# A nanobody against a plant acylphosphatase

The starting design was a nanobody (VHH) that sat against the helices and neighbouring loops of an acylphosphatase from a flowering plant, using all three CDRs and part of its framework. All structures and outcomes described here were computed predictions; none was measured in an experiment.

Target sequence: MFPSTSAAAPRLALTPRSVAAARRAMASGTTTPPPPSPPNPKAVRVVVKGRVQGVFFRDWTVETARALGLAGWVRNRRDGTVEALLSGEPSKVDEMVSRRLPVGPPAAAVTAVLPSPADPVDPAEGFSRKPTA

Starting design: EVQLVESGGGLVQPGGSLTLSCAASGFTYDYHLNAWYRQAPGKKRELVAARLSRGSTHYMDSVKGRFTISRDNAKNSVYLQMNSLRAEDTAVYYCARQDILADPSIPLKYSWGQGTLVTVSS

Modelled complex:
Amino acid sequence: MFPSTSAAAPRLALTPRSVAAARRAMASGTTTPPPPSPPNPKAVRVVVKGRVQGVFFRDWTVETARALGLAGWVRNRRDGTVEALLSGEPSKVDEMVSRRLPVGPPAAAVTAVLPSPADPVDPAEGFSRKPTA
Amino acid sequence: EVQLVESGGGLVQPGGSLTLSCAASGFTYDYHLNAWYRQAPGKKRELVAARLSRGSTHYMDSVKGRFTISRDNAKNSVYLQMNSLRAEDTAVYYCARQDILADPSIPLKYSWGQGTLVTVSS
Repeated sequence: MFPSTSAAAPRLALTPRSVAAARRAMASGTTTPPPPSPPNPKAVRVVVKGRVQGVFFRDWTVETARALGLAGWVRNRRDGTVEALLSGEPSKVDEMVSRRLPVGPPAAAVTAVLPSPADPVDPAEGFSRKPTA
Repeated sequence: EVQLVESGGGLVQPGGSLTLSCAASGFTYDYHLNAWYRQAPGKKRELVAARLSRGSTHYMDSVKGRFTISRDNAKNSVYLQMNSLRAEDTAVYYCARQDILADPSIPLKYSWGQGTLVTVSS
């Protein structure tokens, strides 16, 4: 299946380039293949508002993003918000934004999660904390 | 579902030490957060310390260096070692647990213990 404008892509319905890379790695039988890139990666930058600093929000975000297989980062902002870049499989990015971030760790009180589009990052970079900005 | 039972609270002199324990029973998941909260009379419940299942820890500033959160996986128990106790540490201490799951069909829930009183007074 070759999507040209894929709204309902099949499982791993990929651009030809992404499919070729994934198939080449599998066909070669590499003993330590690099992590495959998602076929149509999604990335968002989010700003999280509320009582979200001093409540373990960043470390909770790192663990949750890693459990979902996302790459990116999280940091505090000097205006009292938390900012994150979330990159990976679209369904997992959507789960993080719509269901996980609004809840947060036990002491948090999230009042808004404000996403905007961003460029995907290399999955091999993982998910980490960044310094306060 | 997960039940949490705290113990180890009591009366202690300033500068003293206590160890709080939180035993968990029931079904648990690989990814989870364990936390200690406290609430002094007339104040909001506040996070004291937290530990993620993979080992990351967090402490409120006023307890950093004096309190240590730890876990015994075999006993499914979490501890708060409290050293150099001060009068302002007087509070009811609660343990809490959140199971962090990749499966979106399982709701994010926080389980709370009943609390254990720590009194620091001369």

Residues are numbered sequentially along each chain, not by an antibody scheme.

The binder's L33, A50, L52 and H58 surrounded target F56, while framework residues Y37 and L47 met the target loop around A107. In CDR1, Y31 rested on target A67. CDR3 reached target W60 and T64 on one helix, R99, R100 and V103 on another, and the loop from G104 to P106. This was the first working design, and a mutation was carried forward only if it improved predicted binding.

## CDR3 along the target's helices and proline-rich loop

Y110→V, near the end of CDR3, left predicted binding unchanged. The tyrosine had lain against target V103, P105 and P106 and hydrogen-bonded to the backbone of G104 and P105. Valine kept only the contact with P106, so the tyrosine's extensive interactions apparently brought little net benefit.

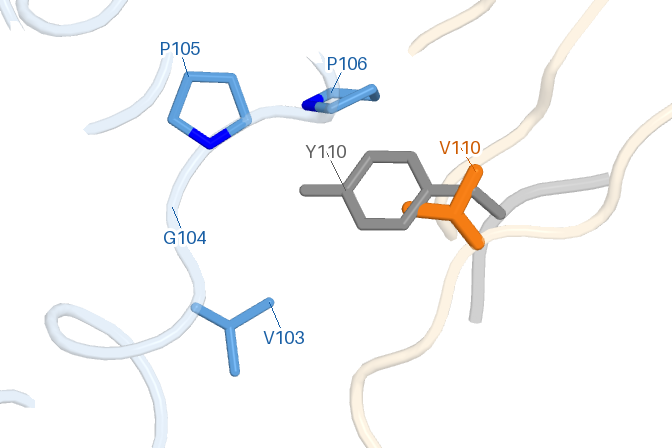
Y110→V beside target V103 to P106, with the old side chain in gray, the new one in orange and target residues in blue. Only one of the repeated predictions is pictured each time, with dashes for its possible hydrogen bonds; the text follows the consensus of the predictions, so the two can differ.

Q98→T, at the other end of CDR3, reduced predicted binding. Glutamine had bridged target W60 and the backbone of G104 with hydrogen bonds. The mutant could not be placed reliably, but threonine was probably too short to span that gap.

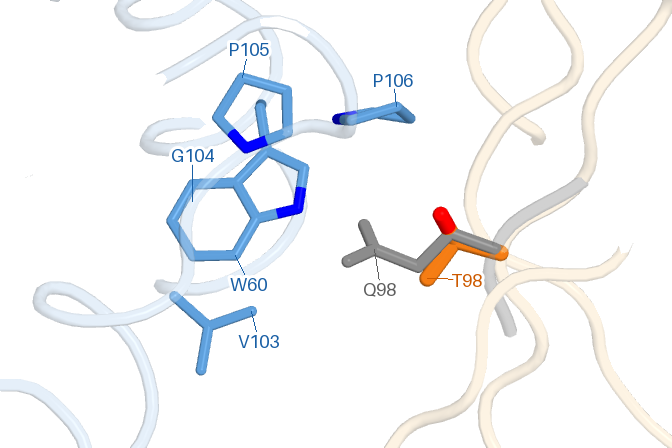
Q98→T laid onto the earlier pose, with target W60 and V103 to P106.

With A102→G in CDR3, the design scored level with the working design. Alanine had only grazed target A67, L68, K92 and R100, and glycine made a backbone hydrogen bond to K92. The methyl group seemed dispensable.

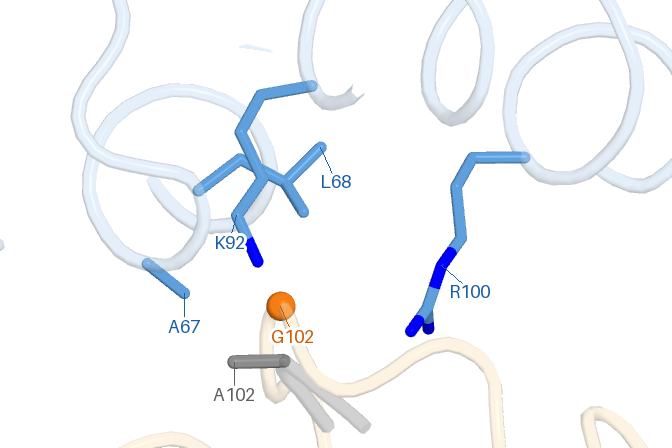
A102→G among target A67, L68, K92 and R100.

## Around target E63 and T64

R54→S in CDR2 made no appreciable difference to predicted binding. Arginine had leaned on target E63, whereas serine hydrogen-bonded to it. The pose shifted, bringing the binder's Y31 and I100 against target E63 and its L52 against target W60, which may have offset the loss of the long side chain.

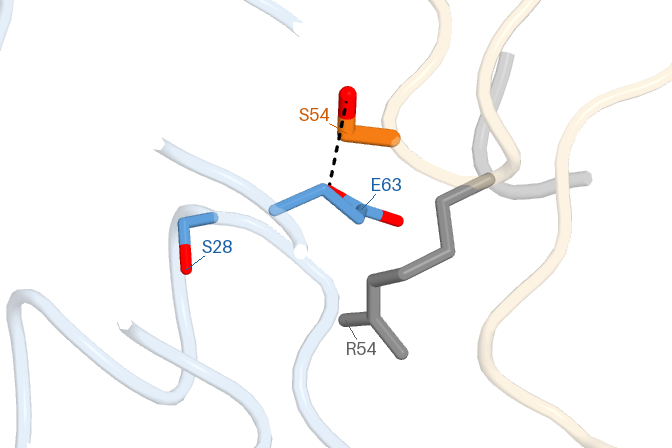
R54→S with target E63 and S28.

I100→H in CDR3 was predicted to weaken binding. Isoleucine had sat against target T64, and no dependable pose emerged for the mutant. A flat, polar ring was plausibly a poor substitute for a branched hydrocarbon on this helix face.

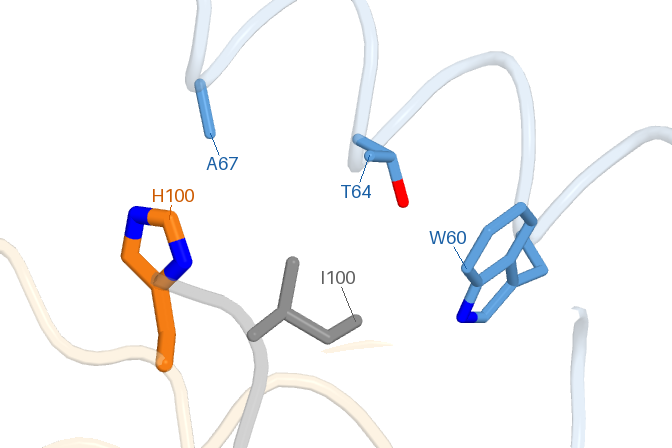
I100→H laid onto the earlier pose, facing target W60, T64 and A67.

## CDR3 around target R100

Predicted binding was unchanged by D103→Q. Aspartate had only brushed target R100. Glutamine hydrogen-bonded to it through the backbone, and the binder's P104 gained contact with target E95. Neither interaction used the new side chain, and the negative charge did not appear necessary.

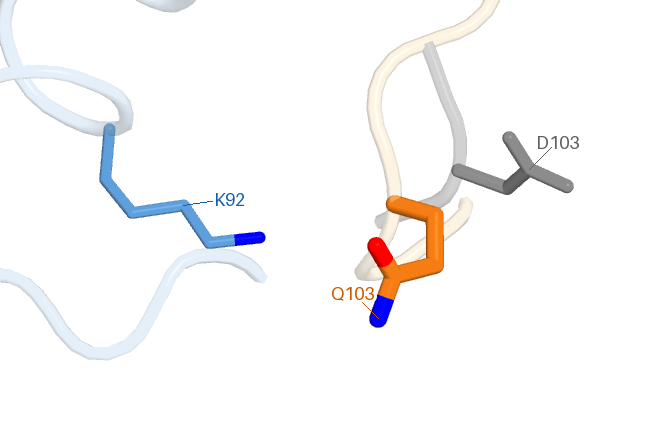
D103→Q near target K92.

The A102→R design scored below the working design. Alanine had lain close to target A67, L68, K92 and R100. The arginine mutant gave no trustworthy pose, but since glycine was tolerated, the likely problems were bulk and a positive charge beside two basic target residues.

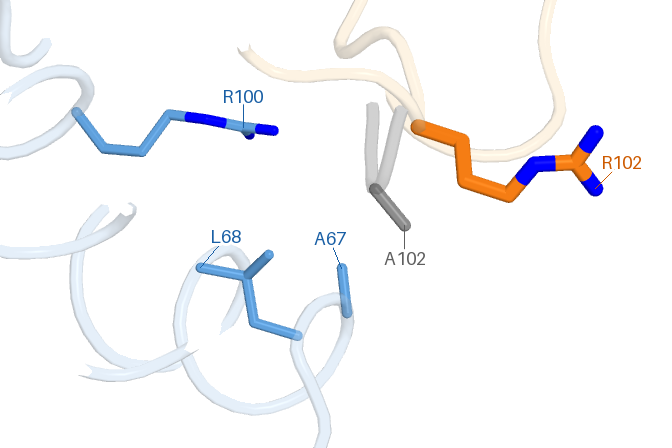
A102→R laid onto the earlier pose, with target A67, L68 and R100.

L108→T left predicted binding about where it was. Leucine had touched target R100 and V103, and the smaller threonine reached only R100. Possibly in compensation, the binder's L52 met target W60 and its A102 backbone hydrogen-bonded to target K92.

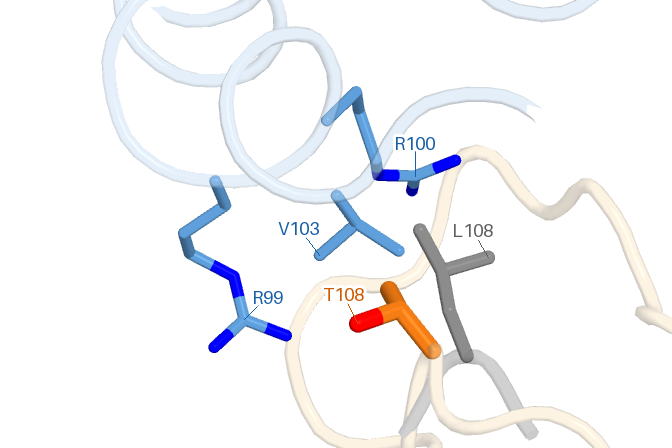
L108→T beside target R99, R100 and V103.

## The CDR2 edge

S56→R neither improved nor reduced predicted binding. Serine had scarcely reached target F56, whereas arginine lay against target D59 and formed a salt bridge with it. The binder's I100 also gained contact with target E63. However, the new charge sat near target R129, and repulsion may have cancelled the attraction.

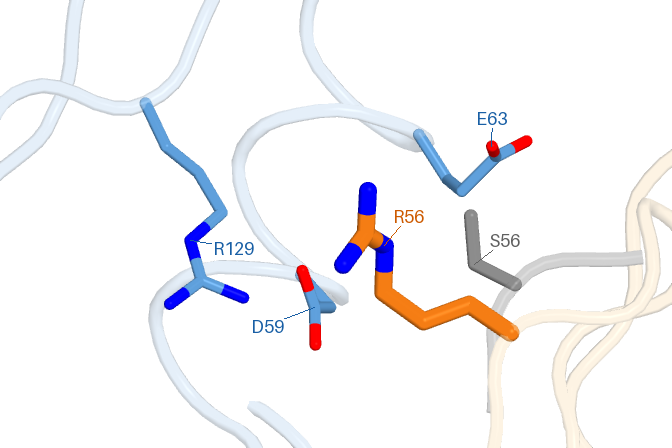
S56→R with target D59, E63 and R129.

## The second half of CDR3

S105→G improved predicted binding, and the mutant became the working design. Serine had made no stable contact, but the glycine backbone hydrogen-bonded to target E95. Glycine allows backbone angles that other residues disfavor, which may have let the loop settle against the helix.

The whole pose moved as well. The binder's Y31 gained contacts with target E63 and R66, and its L47 with target P106. Meanwhile, binder Y37 lost its contact with target P106 and its hydrogen bond to A107, and binder P104 lost its backbone bond to target R99. The benefit therefore could not be assigned to one bond.

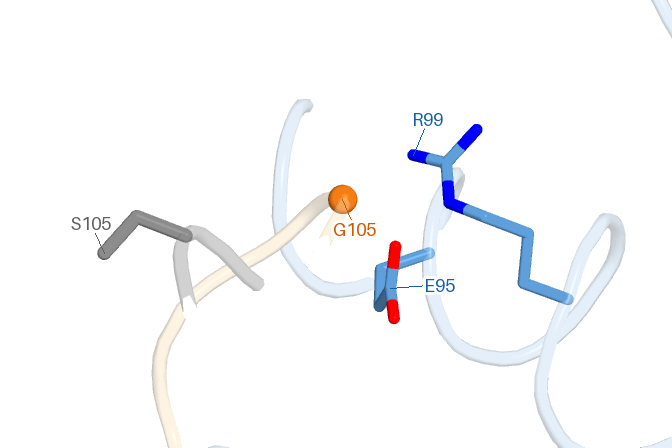
S105→G near target E95 and R99, with the old binder laid onto the new pose.

Added to G105, Y110→L was predicted to strengthen binding and was carried forward. In the shifted pose, tyrosine had only skimmed target P106, and leucine made no persistent contact either. Direct contacts thus did not explain the gain. The binder's L108 now reached target W60, suggesting that removing the ring helped CDR3 seat itself.

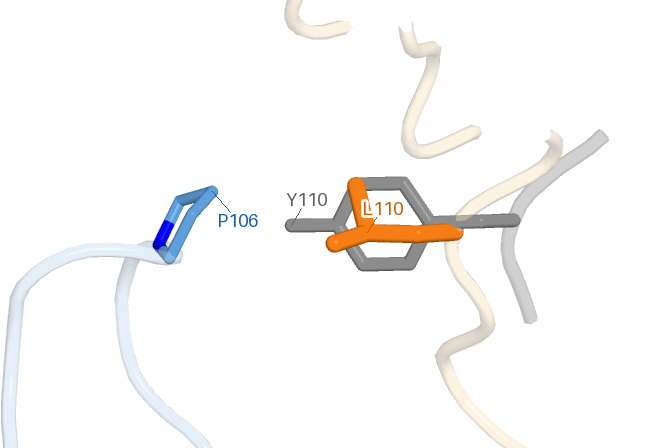
Y110→L beside target P106.

## CDR2 against target F56 and W60

L52→F sharply reduced predicted binding. Leucine had nestled among target F56, D59, W60 and E63. The mutant had no reliable pose, but a larger, rigid ring probably could not fit a space that leucine already filled, despite being hydrophobic too.

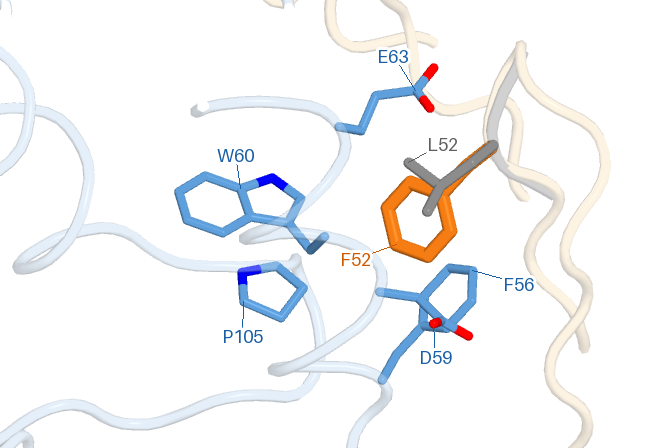
L52→F laid onto the earlier pose, among target F56, D59, W60, E63 and P105.

## CDR3 along the helix from target K92 to V103

The reversion G105→S scored below the working design, so glycine stayed. The backbone bond to target E95 vanished, as did interactions of binder D103, P104 and L108 with target R100, K92 and W60, respectively. Binder P104 regained its bond to target R99. These scattered changes supported the idea that position 105 shaped the whole loop.

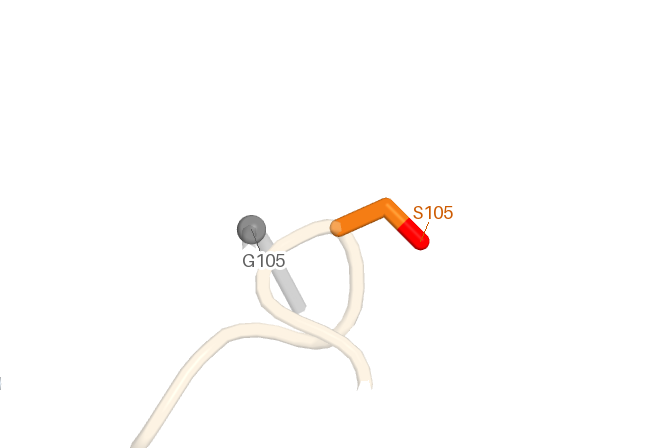
G105→S, with the old binder laid onto the new pose.

L101→P greatly improved predicted binding and joined G105 and L110 in the working design. Both leucine and proline made a backbone hydrogen bond to target R100, while the binder's Q98 recovered a bond to the backbone of target G104 that had lapsed along the way. This was a small change in contacts for so large an effect. Proline restricts its own backbone and may have held CDR3 in a shape suited to the target.

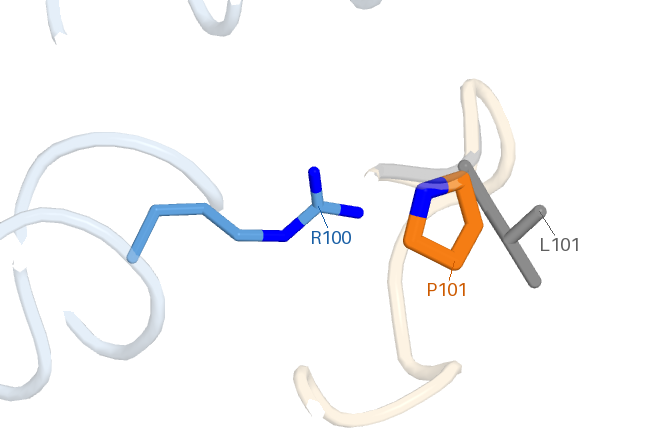
L101→P beside target R100.

Tried again next to the new proline, A102→G left predicted binding unchanged, and alanine was retained. Both residues hydrogen-bonded to target K92 through the backbone, an interaction that needed no side chain.

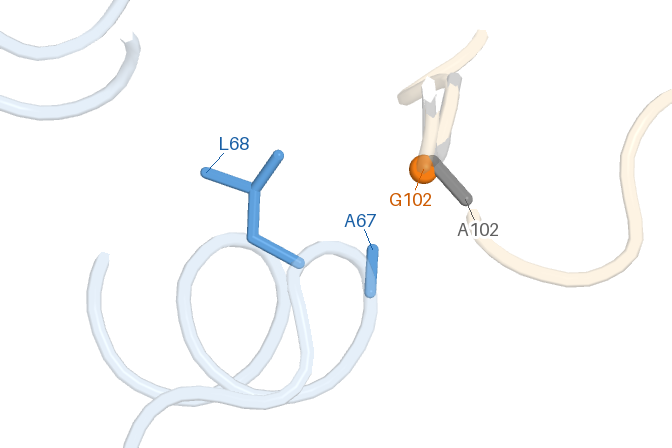
A102→G near target A67 and L68.

The L108→F design scored far below the working design. Leucine by now fitted between target W60, R100 and V103. The mutant's placement was too uncertain to interpret, but the earlier tolerance of threonine pointed to crowding by the ring.

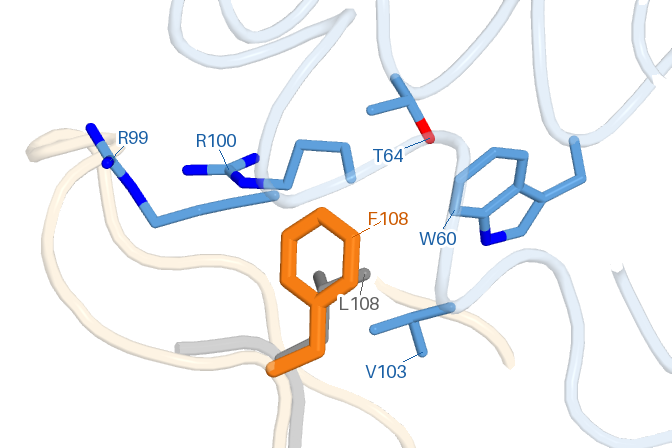
L108→F laid onto the earlier pose, with target W60, T64, R99, R100 and V103.

L108→P was predicted to weaken binding severely, and it too gave no dependable pose. Proline probably could not match leucine's reach to target W60, R100 and V103, and it may have distorted the loop. The rigidity that seemed helpful at binder position 101 did not transfer to 108.

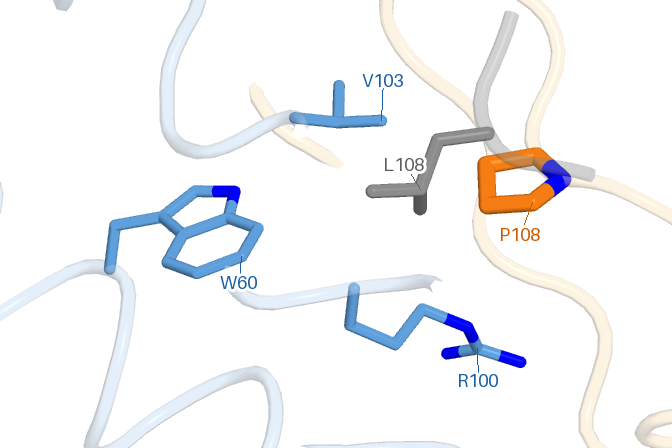
L108→P laid onto the earlier pose, with target W60, R100 and V103.

## The whole interface

The best design was L101→P/S105→G/Y110→L. It scored far above the starting design, and its interface was predicted with confidence.

Final sequence: EVQLVESGGGLVQPGGSLTLSCAASGFTYDYHLNAWYRQAPGKKRELVAARLSRGSTHYMDSVKGRFTISRDNAKNSVYLQMNSLRAEDTAVYYCARQDIPADPGIPLKLSWGQGTLVTVSS

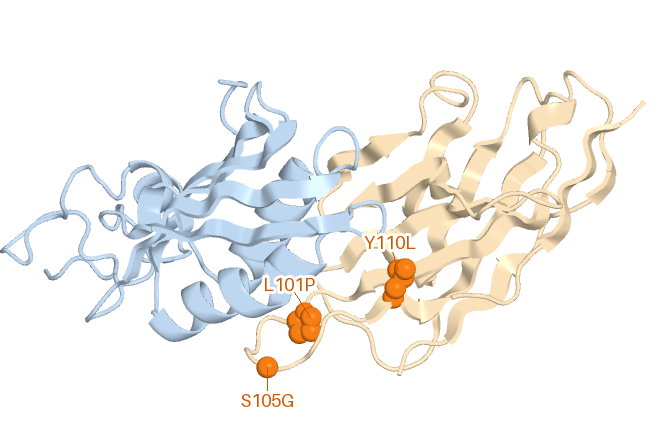
The final complex, with the target in pale blue, the binder in pale orange and the side chains of L101→P/S105→G/Y110→L as orange spheres.

The predictions favored aliphatic side chains of moderate size at the core of the interface: L52 against target F56, D59, W60 and E63, I100 against target T64, and L108 against target W60, R100 and V103, although threonine was tolerated at 108 in the starting design. They also favored the long, polar Q98 linking target W60 and G104. The binder's L33, A50 and H58 still surrounded target F56, but were never varied.

Along the target helix bearing K92, E95 and R100, CDR3 made its hydrogen bonds through the backbone. Here the predictions favored proline at binder position 101, a small residue at 102 and glycine at 105, with leucine over tyrosine farther along at 110. The substitutions tried at binder positions 54, 56 and 103 made little difference, even when one added a salt bridge. The binder changes to avoid, by these predictions, were phenylalanine at 52 or 108, proline at 108, histidine at 100, arginine at 102 and the shorter threonine at 98.